# Tuning a nanobody against a DUF3168 protein

The target is a DUF3168 domain-containing protein from Coriobacteriia, possibly a single domain of it: MRLNAQAVVRAHLAAELPDAEVGVKVPNPRPPSFVLVQREGGSMKDAYRDGPGIGVTCWGQTEAKAYDLAERASRAMLSLERVPGVASVAEEALRSDPDPEDSSPRWYGSYTLVTYQINS

The starting binder is a nanobody: QVQLVESGGGSVQAGGSLRLSCAASGSISSFALMAWFRQAPGKGREGVAVISSNGYYADAVKGRFTISQDNAKNTLYLQMNSLKPEDTAMYYCAAVRELGEYVFGLSPSSYDYWGQGTQVTVSS

Structure prediction before any mutation:
């Protein structure tokens, strides 16, 4: 059974960043500090390993606060190698990504994981 | 069902130390979050510490409290050093297995399972 990488990442970030709201979709109204976790593709590498792509989007009240949250999220993402079922994590990008709707400060990180399947 | 039972509370003079334990009836590795909260008389429950890689702490306890866990014993710990009278409160262990749509780890509303609490009293 394929590990639900989005759920694993969301839970990990919720624990590592408990001073921010963490979710898998953007609430309305959006909190001033918010972390969005989304599966962004990826495919099975073989019968035992998956290669999920994960996007992590961090909003803050200022550019500096959004970056600080994204930097902390990056450190938390890279620590996922210690979580059962996660073999590796690579950060592909970390960039400023102002919200297209209202230009709110936000930063986006893109990550590729290697995860093991859960055998039944 | 899951039961959480706190212990280790008591009375201590300012500057003293206590170690709280939270024993779970099931595996604590199955929880998405575990945390310590406290409630002083006439106040709401406030987050004290959340279990994470380095531990996350409320500002009021940073540098004095350390959260940890022992998965083999299914136990969450809170080491409390340099205690102050303002740390006097009922301390609660909290956990959640499945996260909701949004989660805020310092909010009591994010947690489903709660212990009955253990009293900590710090005298001057």
């Amino acid at each position: 059974m394929r590990l639900n990488a989005q759920a694993v990442v969301r839970a990990h970030l919720a624990a590592e960043l408990p001073d921010a709201e963490v979710g898998v979709k953007v609430p309305n109204p959006r909190p001033p500090s918010f972390v969005l976790v989304q599966r962004e593709g990826g495919s099975m590498k073989d019968a035992y390993r998956d290669g999920p792509g994960i996007g992590v989007t961090c909003w803050g009240q200022t550019e500096a606060k959004a970056y600080d949250l994204a930097e902390r999220a990056s450190r938390a993402m890279l620590s996922l190698e210690r979580v059962p079922g996660v073999a590796s994590v690579a950060e592909e990008a970390l960039r400023s990504d102002p919200d297209p709707e209202d230009s709110s400060p936000r930063w986006y990180g893109s990550y590729t994981l290697v995860t093991y399947q859960i055998n039944s | 069902q899951v039961q959480l039972v706190e212990s280790g509370g008591g009375s201590v003079q300012a500057g003293g130390s206590l170690r709280l334990s939270c024993a779970a009836s099931g595996s604590i590795s199955s929880f998405a979050l575990m945390a310590w909260f406290r409630q002083a008389p006439g106040k709401g429950r406030e987050g004290v510490a959340v279990i994470s890689s380095n531990g996350y702490y409320a500002d009021a306890v940073k540098g004095r409290f350390t959260i940890s866990q022992d998965n083999a014993k299914n136990t969450l710990y809170l080491q409390m050093n340099s205690l102050k009278p303002e740390d006097t409160a009922m301390y609660y262990c909290a956990a959640v297995r499945e996260l909701g749509e949004y989660v805020f780890g310092l909010s009591p509303s994010s947690y489903d399972y709660w212990g009955q609490g253990t009293q900590v009293t710090v005298s001057s």

The site runs from a target helix (Arg10 to Glu16) through a loop (Pro18 to Ala20) into a strand (Glu21, Val22) and on to Lys25 and Pro27. The nanobody's CDR3, residues 99 to 106, follows this stretch, while CDR1 and CDR2 meet the helix end and loop. Numbering is sequential along each chain, with no antibody scheme.

Nothing here is measured: structures and effects on binding alike are model predictions. Every mutation is in the binder, and each mutant is compared with the baseline, the best design so far.

## 1. Gly100Val/Tyr102Phe

Would Gly100Val/Tyr102Phe be preferred over the baseline for engaging the target? No, the baseline is predicted to bind far better.

In the baseline, Gly100's backbone hydrogen-bonds to target Arg10, and Tyr102 lies against target Glu21, Pro27 and Phe34. The mutant cannot be placed reliably on the target. Valine adds a branched side chain and phenylalanine removes a hydroxyl, but this pair alone cannot tell us which matters.

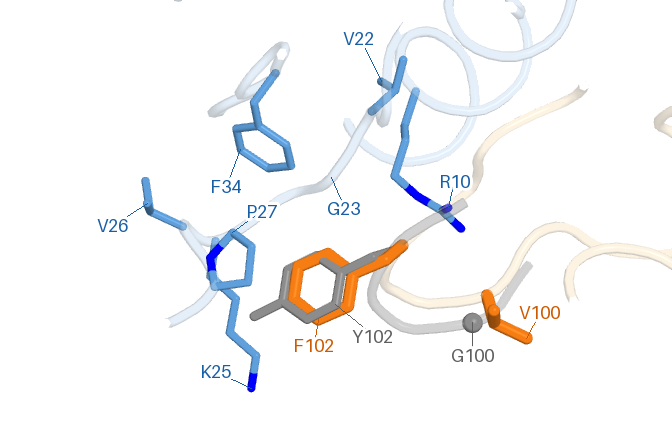
Gly100Val/Tyr102Phe near target Arg10, Pro27 and Phe34, with old side chains gray, new ones orange and target residues blue. Each close-up shows one of several predicted models, with close polar atoms joined by dashes; only those that persist from model to model count as bonds in the text.

## 2. Phe104Arg

How should we rate Phe104Arg? Most likely beneficial, by the prediction.

Phe104 rests on target Pro18, Asp19 and Ala20; arginine keeps only the latter two. A positive side chain may suit acidic Asp19 better than an aromatic ring does, although no salt bridge appears. This mutant becomes the baseline.

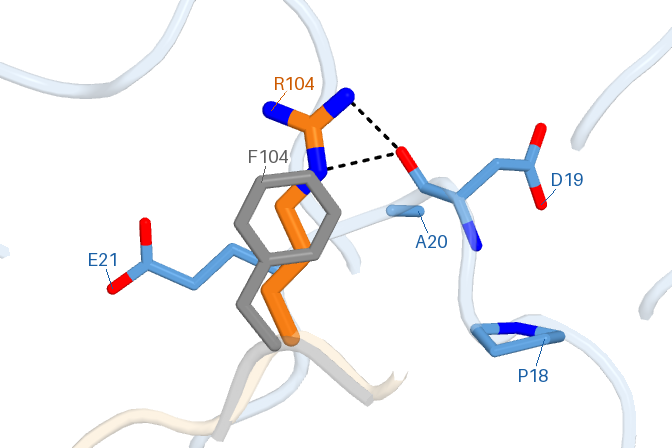
Phe104Arg beside target Pro18, Asp19, Ala20 and Glu21.

## 3. Leu99Val/Arg104Ile

Is Leu99Val/Arg104Ile affinity-enhancing, affinity-reducing or neutral? It is predicted to enhance affinity.

Valine keeps leucine's contacts with target Arg10 and Ala11. Isoleucine exchanges target Asp19 for Glu21 and stays on Ala20, so a positive charge seems dispensable here. Between them, binder Glu101 gains packing and a backbone hydrogen bond with target Val24, and Tyr102 reaches target Gly23. The smaller side chains may let CDR3 settle along the target. Both mutations are carried forward, with neither singled out.

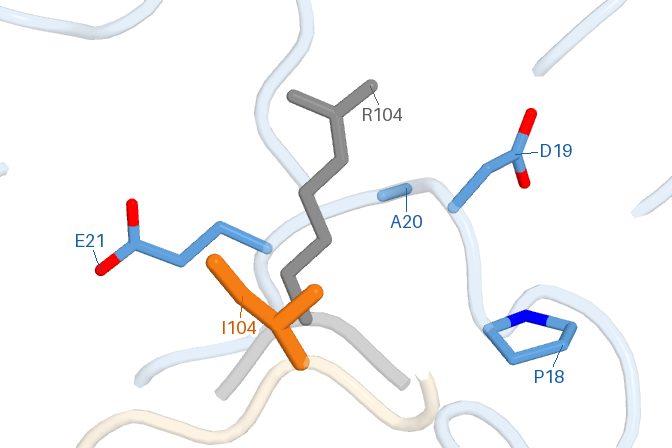
Arg104Ile beside target Asp19, Ala20 and Glu21.

## 4. Gly100Tyr

Might Gly100Tyr be expected to bind more poorly? Yes, much poorer binding is expected.

Glycine bonds to target Arg10 through its backbone, and with tyrosine no dependable complex emerges. Perhaps the ring has no room, or the loop needs a bend that glycine makes easily. Either could also account for the first mutant.

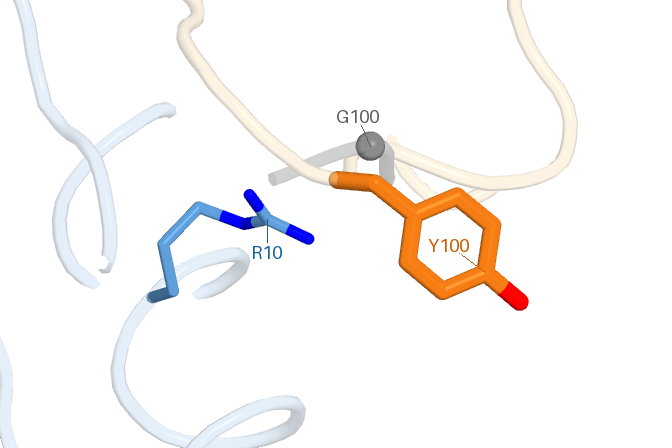
Gly100Tyr next to target Arg10.

## 5. Glu101Ala/Ile104Asn

How is binding affected by Glu101Ala/Ile104Asn? Negatively, the model predicts.

Alanine keeps the backbone bond to target Val24 but loses glutamate's packing there. Asparagine replaces isoleucine's packing on target Ala20 and Glu21 with hydrogen bonds to the backbone of Pro18 and Ala20. Contacts also shift farther away, with binder Leu33 leaving target Ala14 and Ser52 leaving target Glu16. The new bonds, which must compete with water, apparently do not repay the lost packing, though either mutation could be responsible.

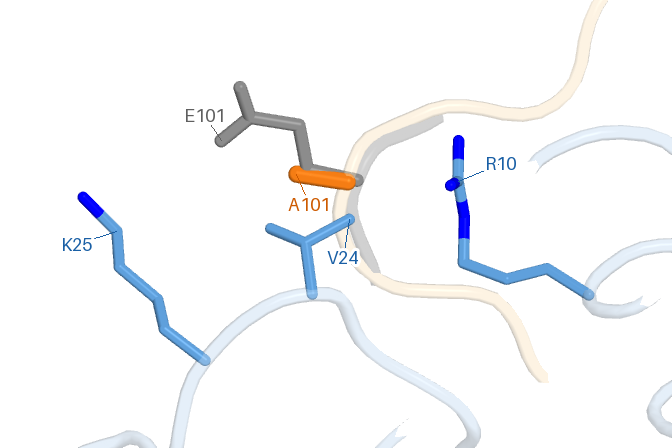
Glu101Ala near target Arg10, Val24 and Lys25.

## 6. Val99Phe/Val103Ile

Would we choose Val99Phe/Val103Ile over the baseline? No, its predicted binding is far weaker.

Phenylalanine adds target Ala14 to position 99's contacts. Isoleucine at 103 keeps the backbone bond to target Val22 but loses valine's packing on Ala14 and Val22. Binder Glu101 gains bonds to target Arg10 and Lys25 while its side chain leaves Val24, and Tyr102 loses its bond to the Lys25 backbone. Two enlarged side chains may crowd each other near the helix.

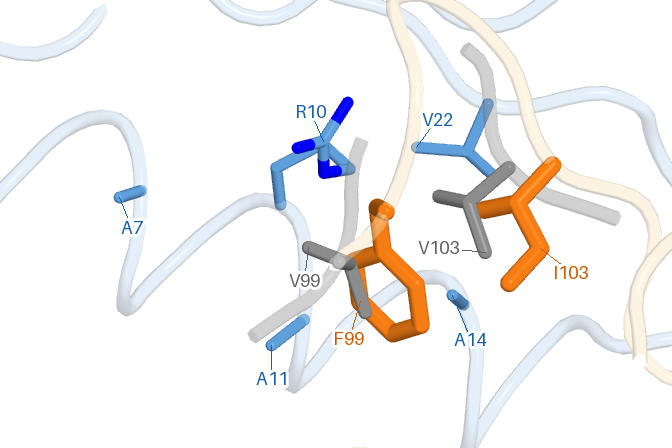
Val99Phe/Val103Ile beside target Arg10, Ala11, Ala14 and Val22.

## 7. Val99Leu

What rating does Val99Leu earn? Most likely harmful to predicted binding.

Both residues touch target Arg10 and Ala11, so the visible differences lie with their neighbours. Binder Glu101 leaves target Val24 for a backbone bond to Arg10 and a salt bridge with Lys25, while Tyr102 loses target Gly23. In this background, valine seems to support a better loop arrangement, and it stays.

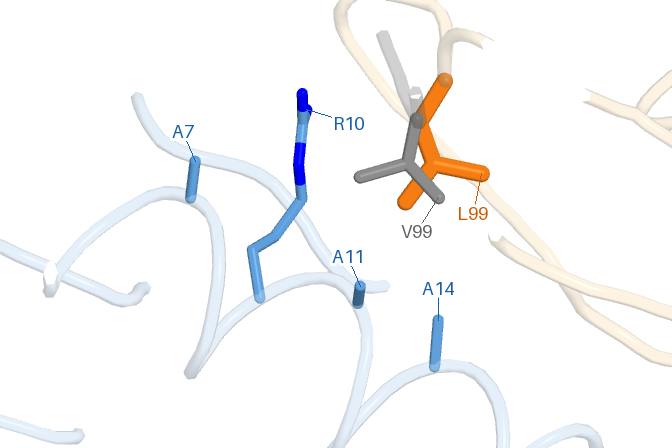
Val99Leu against target Ala7, Arg10, Ala11 and Ala14.

## 8. Tyr102Arg

Does Tyr102Arg raise affinity, lower it or leave it alone? It is predicted to be about neutral.

Tyrosine contacts target Gly23, Lys25, Pro27 and Phe34, and hydrogen-bonds to the Lys25 backbone. Arginine keeps only Pro27 but forms a salt bridge with target Glu21. The charge pair plausibly offsets the lost aromatic packing. The baseline keeps tyrosine.

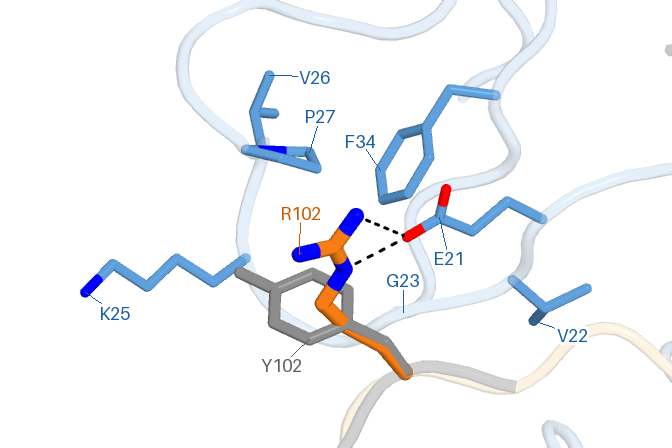
Tyr102Arg among target Glu21, Gly23, Lys25, Pro27 and Phe34.

## 9. Val99Leu/Tyr102Arg

Should we expect Val99Leu/Tyr102Arg to bind more poorly? No, it is predicted to bind better.

Leucine again touches target Arg10 and Ala11. Arginine gives up tyrosine's wider contacts but keeps target Pro27, and now packs against Glu21 as well as pairing with its charge. Binder Glu101 trades target Val24 for Arg10, and Val103 loses target Ala14.

Separately, one mutation is unfavorable and the other neutral, so the gain belongs to the combination. The loop arrangement that accompanies leucine may suit arginine better than tyrosine. Both enter the baseline.

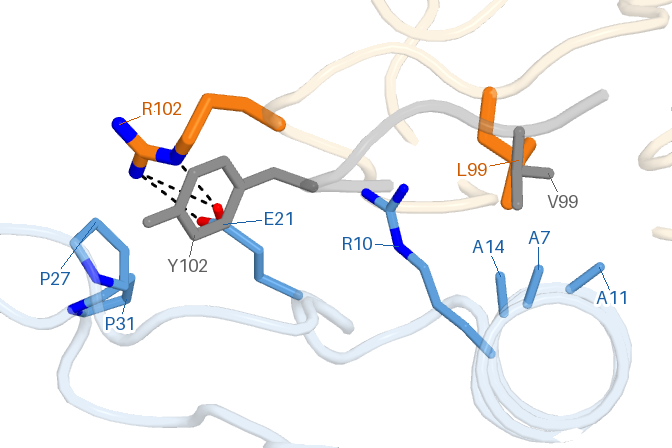
Val99Leu/Tyr102Arg near target Arg10, Ala11, Glu21 and Pro27.

## 10. Ser53Gly/Gly105Asn

What does Ser53Gly/Gly105Asn do to binding? The predicted effect is strongly negative.

Ser53, in CDR2, hydrogen-bonds to target Glu16 through both backbone and side chain, while Gly105 makes a backbone bond to target Pro18. The mutant has no trustworthy bound position. It removes a hydroxyl at one contact and adds bulk at the other, and either might be costly.

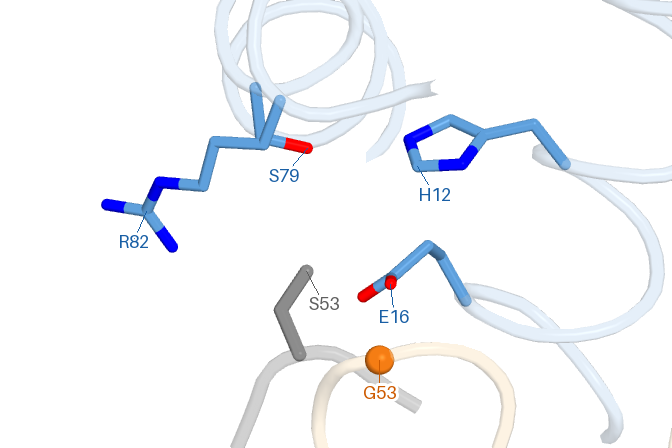
Ser53Gly near target His12 and Glu16, with the mutant laid onto the baseline's pose.

## 11. Ser52Gly

Is Ser52Gly preferable to the baseline? No, neither is predicted to bind appreciably better.

Ser52 leans on target Glu16, which glycine only grazes. That small contact seems to contribute little. Serine is retained.

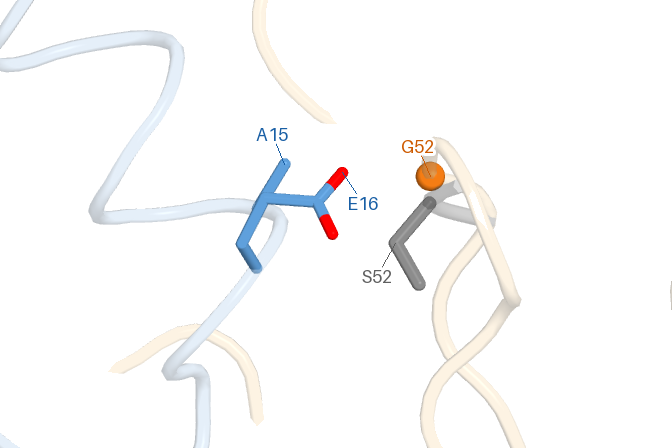
Ser52Gly beside target Ala15 and Glu16.

## 12. Arg102Gly/Leu106Trp

How does Arg102Gly/Leu106Trp rate as a modification? Most likely very harmful, according to the model.

Arg102 holds target Glu21 and Pro27. Leu106 covers target Pro18 and Asp19 and bonds to the Pro18 backbone. With both replaced, the model finds no convincing complex. Glycine cannot make the salt bridge, and tryptophan may be too large for the target loop, but their effects cannot be separated.

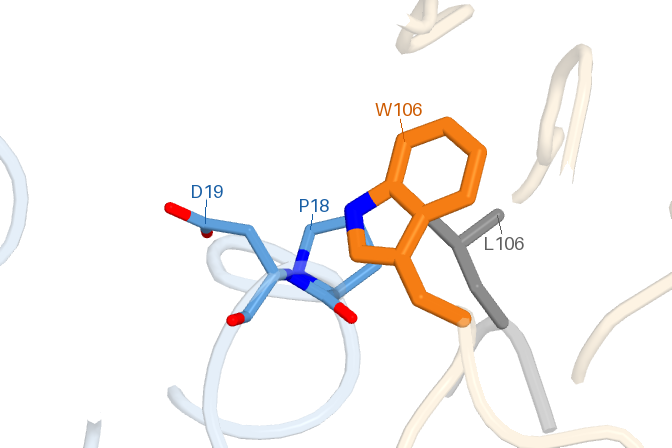
Leu106Trp beside target Pro18 and Asp19.

## 13. Ser52Leu

Where does Ser52Leu fall: enhancing, reducing or neutral? It is predicted to reduce affinity greatly.

Serine sits against target Glu16, and with leucine the binder's placement becomes uncertain. Since glycine is tolerated, the likely constraint is space: a larger, nonpolar side chain may crowd the helix and disturb the neighbouring Ser53 bonds.

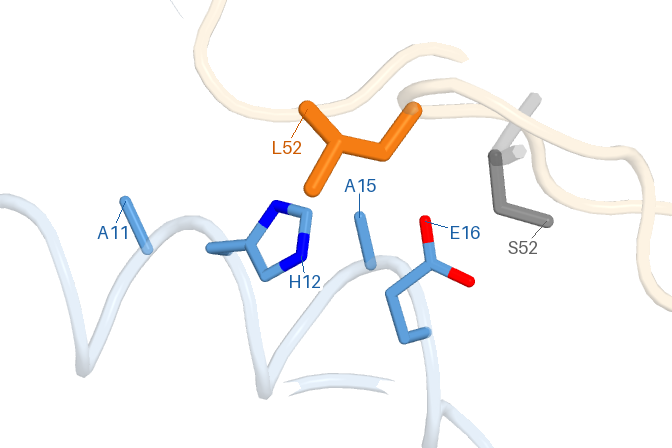
Ser52Leu near target His12, Ala15 and Glu16, superposed on the baseline's pose.

## 14. Gly105Asn

Might Gly105Asn alone weaken binding? Yes, it is expected to bind far more poorly.

Glycine bonds backbone to backbone with target Pro18, whereas the asparagine mutant yields no credible pose. Such a close approach probably leaves little room for a side chain. This mutation is enough to explain mutant 10, leaving the effect of Ser53Gly unknown.

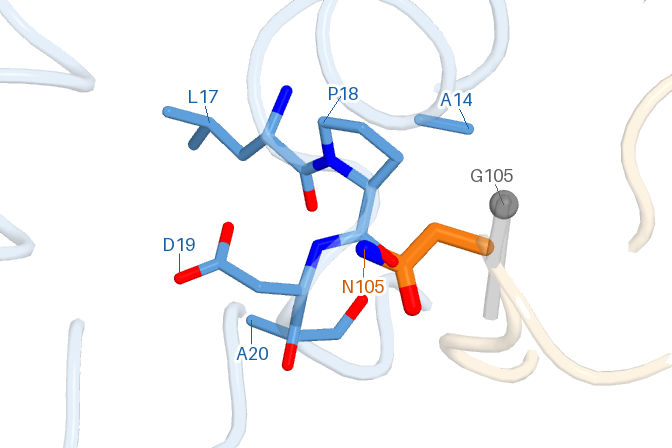
Gly105Asn near target Ala14, Pro18 and Asp19, overlaid on the baseline's pose.

## 15. Gly100Asp

How does binding respond to Gly100Asp? Very negatively, in the prediction.

Aspartate might seem a natural partner for target Arg10, but it only keeps glycine's backbone bond and forms no salt bridge. Binder Val103 even gains packing on target Val22, so the contacts do not explain the drop. With valine, tyrosine and aspartate all appearing in much poorer mutants, glycine's backbone freedom may be what matters.

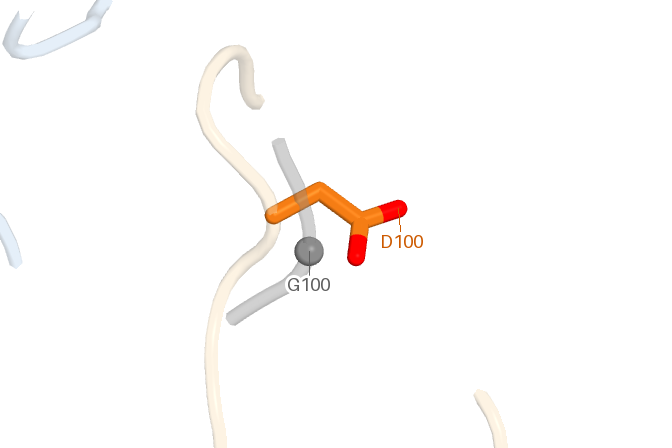
Close-up of Gly100Asp, with no target residue near enough to be drawn.

## What the target wants

The best design overall is mutant 9: QVQLVESGGGSVQAGGSLRLSCAASGSISSFALMAWFRQAPGKGREGVAVISSNGYYADAVKGRFTISQDNAKNTLYLQMNSLKPEDTAMYYCAAVRELGERVIGLSPSSYDYWGQGTQVTVSS

It differs from the start only by Tyr102Arg and Phe104Ile, as position 99 returns to leucine. It is predicted to bind far better than the start, with a confidently modelled interface.

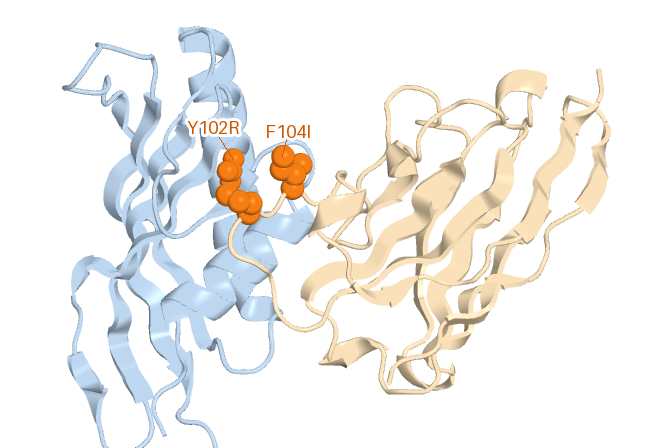
The whole final complex, target pale blue and binder pale orange, with Tyr102Arg and Phe104Ile as orange spheres.

The predictions favor a CDR3 held by backbone hydrogen bonds: binder residues 100 and 101 to target Arg10, 103 to Val22, and 105 and 106 to Pro18. Binder Leu33, Val50 and Tyr56 add packing on the helix end and loop, and Ser53 bonds to target Glu16.

Among side chains, they favor isoleucine at 104 against target Ala20 and Glu21, and a modest aliphatic residue at 99 against Arg10 and Ala11. Positions 99 and 102 are best chosen together, with leucine alongside an arginine that reaches target Glu21 ranking highest.

They argue against replacing Gly100 or Gly105 and against bulk at 52, where serine or glycine serves. Larger residues at 103 and 106 are also suspect, though tested only in pairs. Above all, this surface appears to favor a close backbone fit with little added bulk.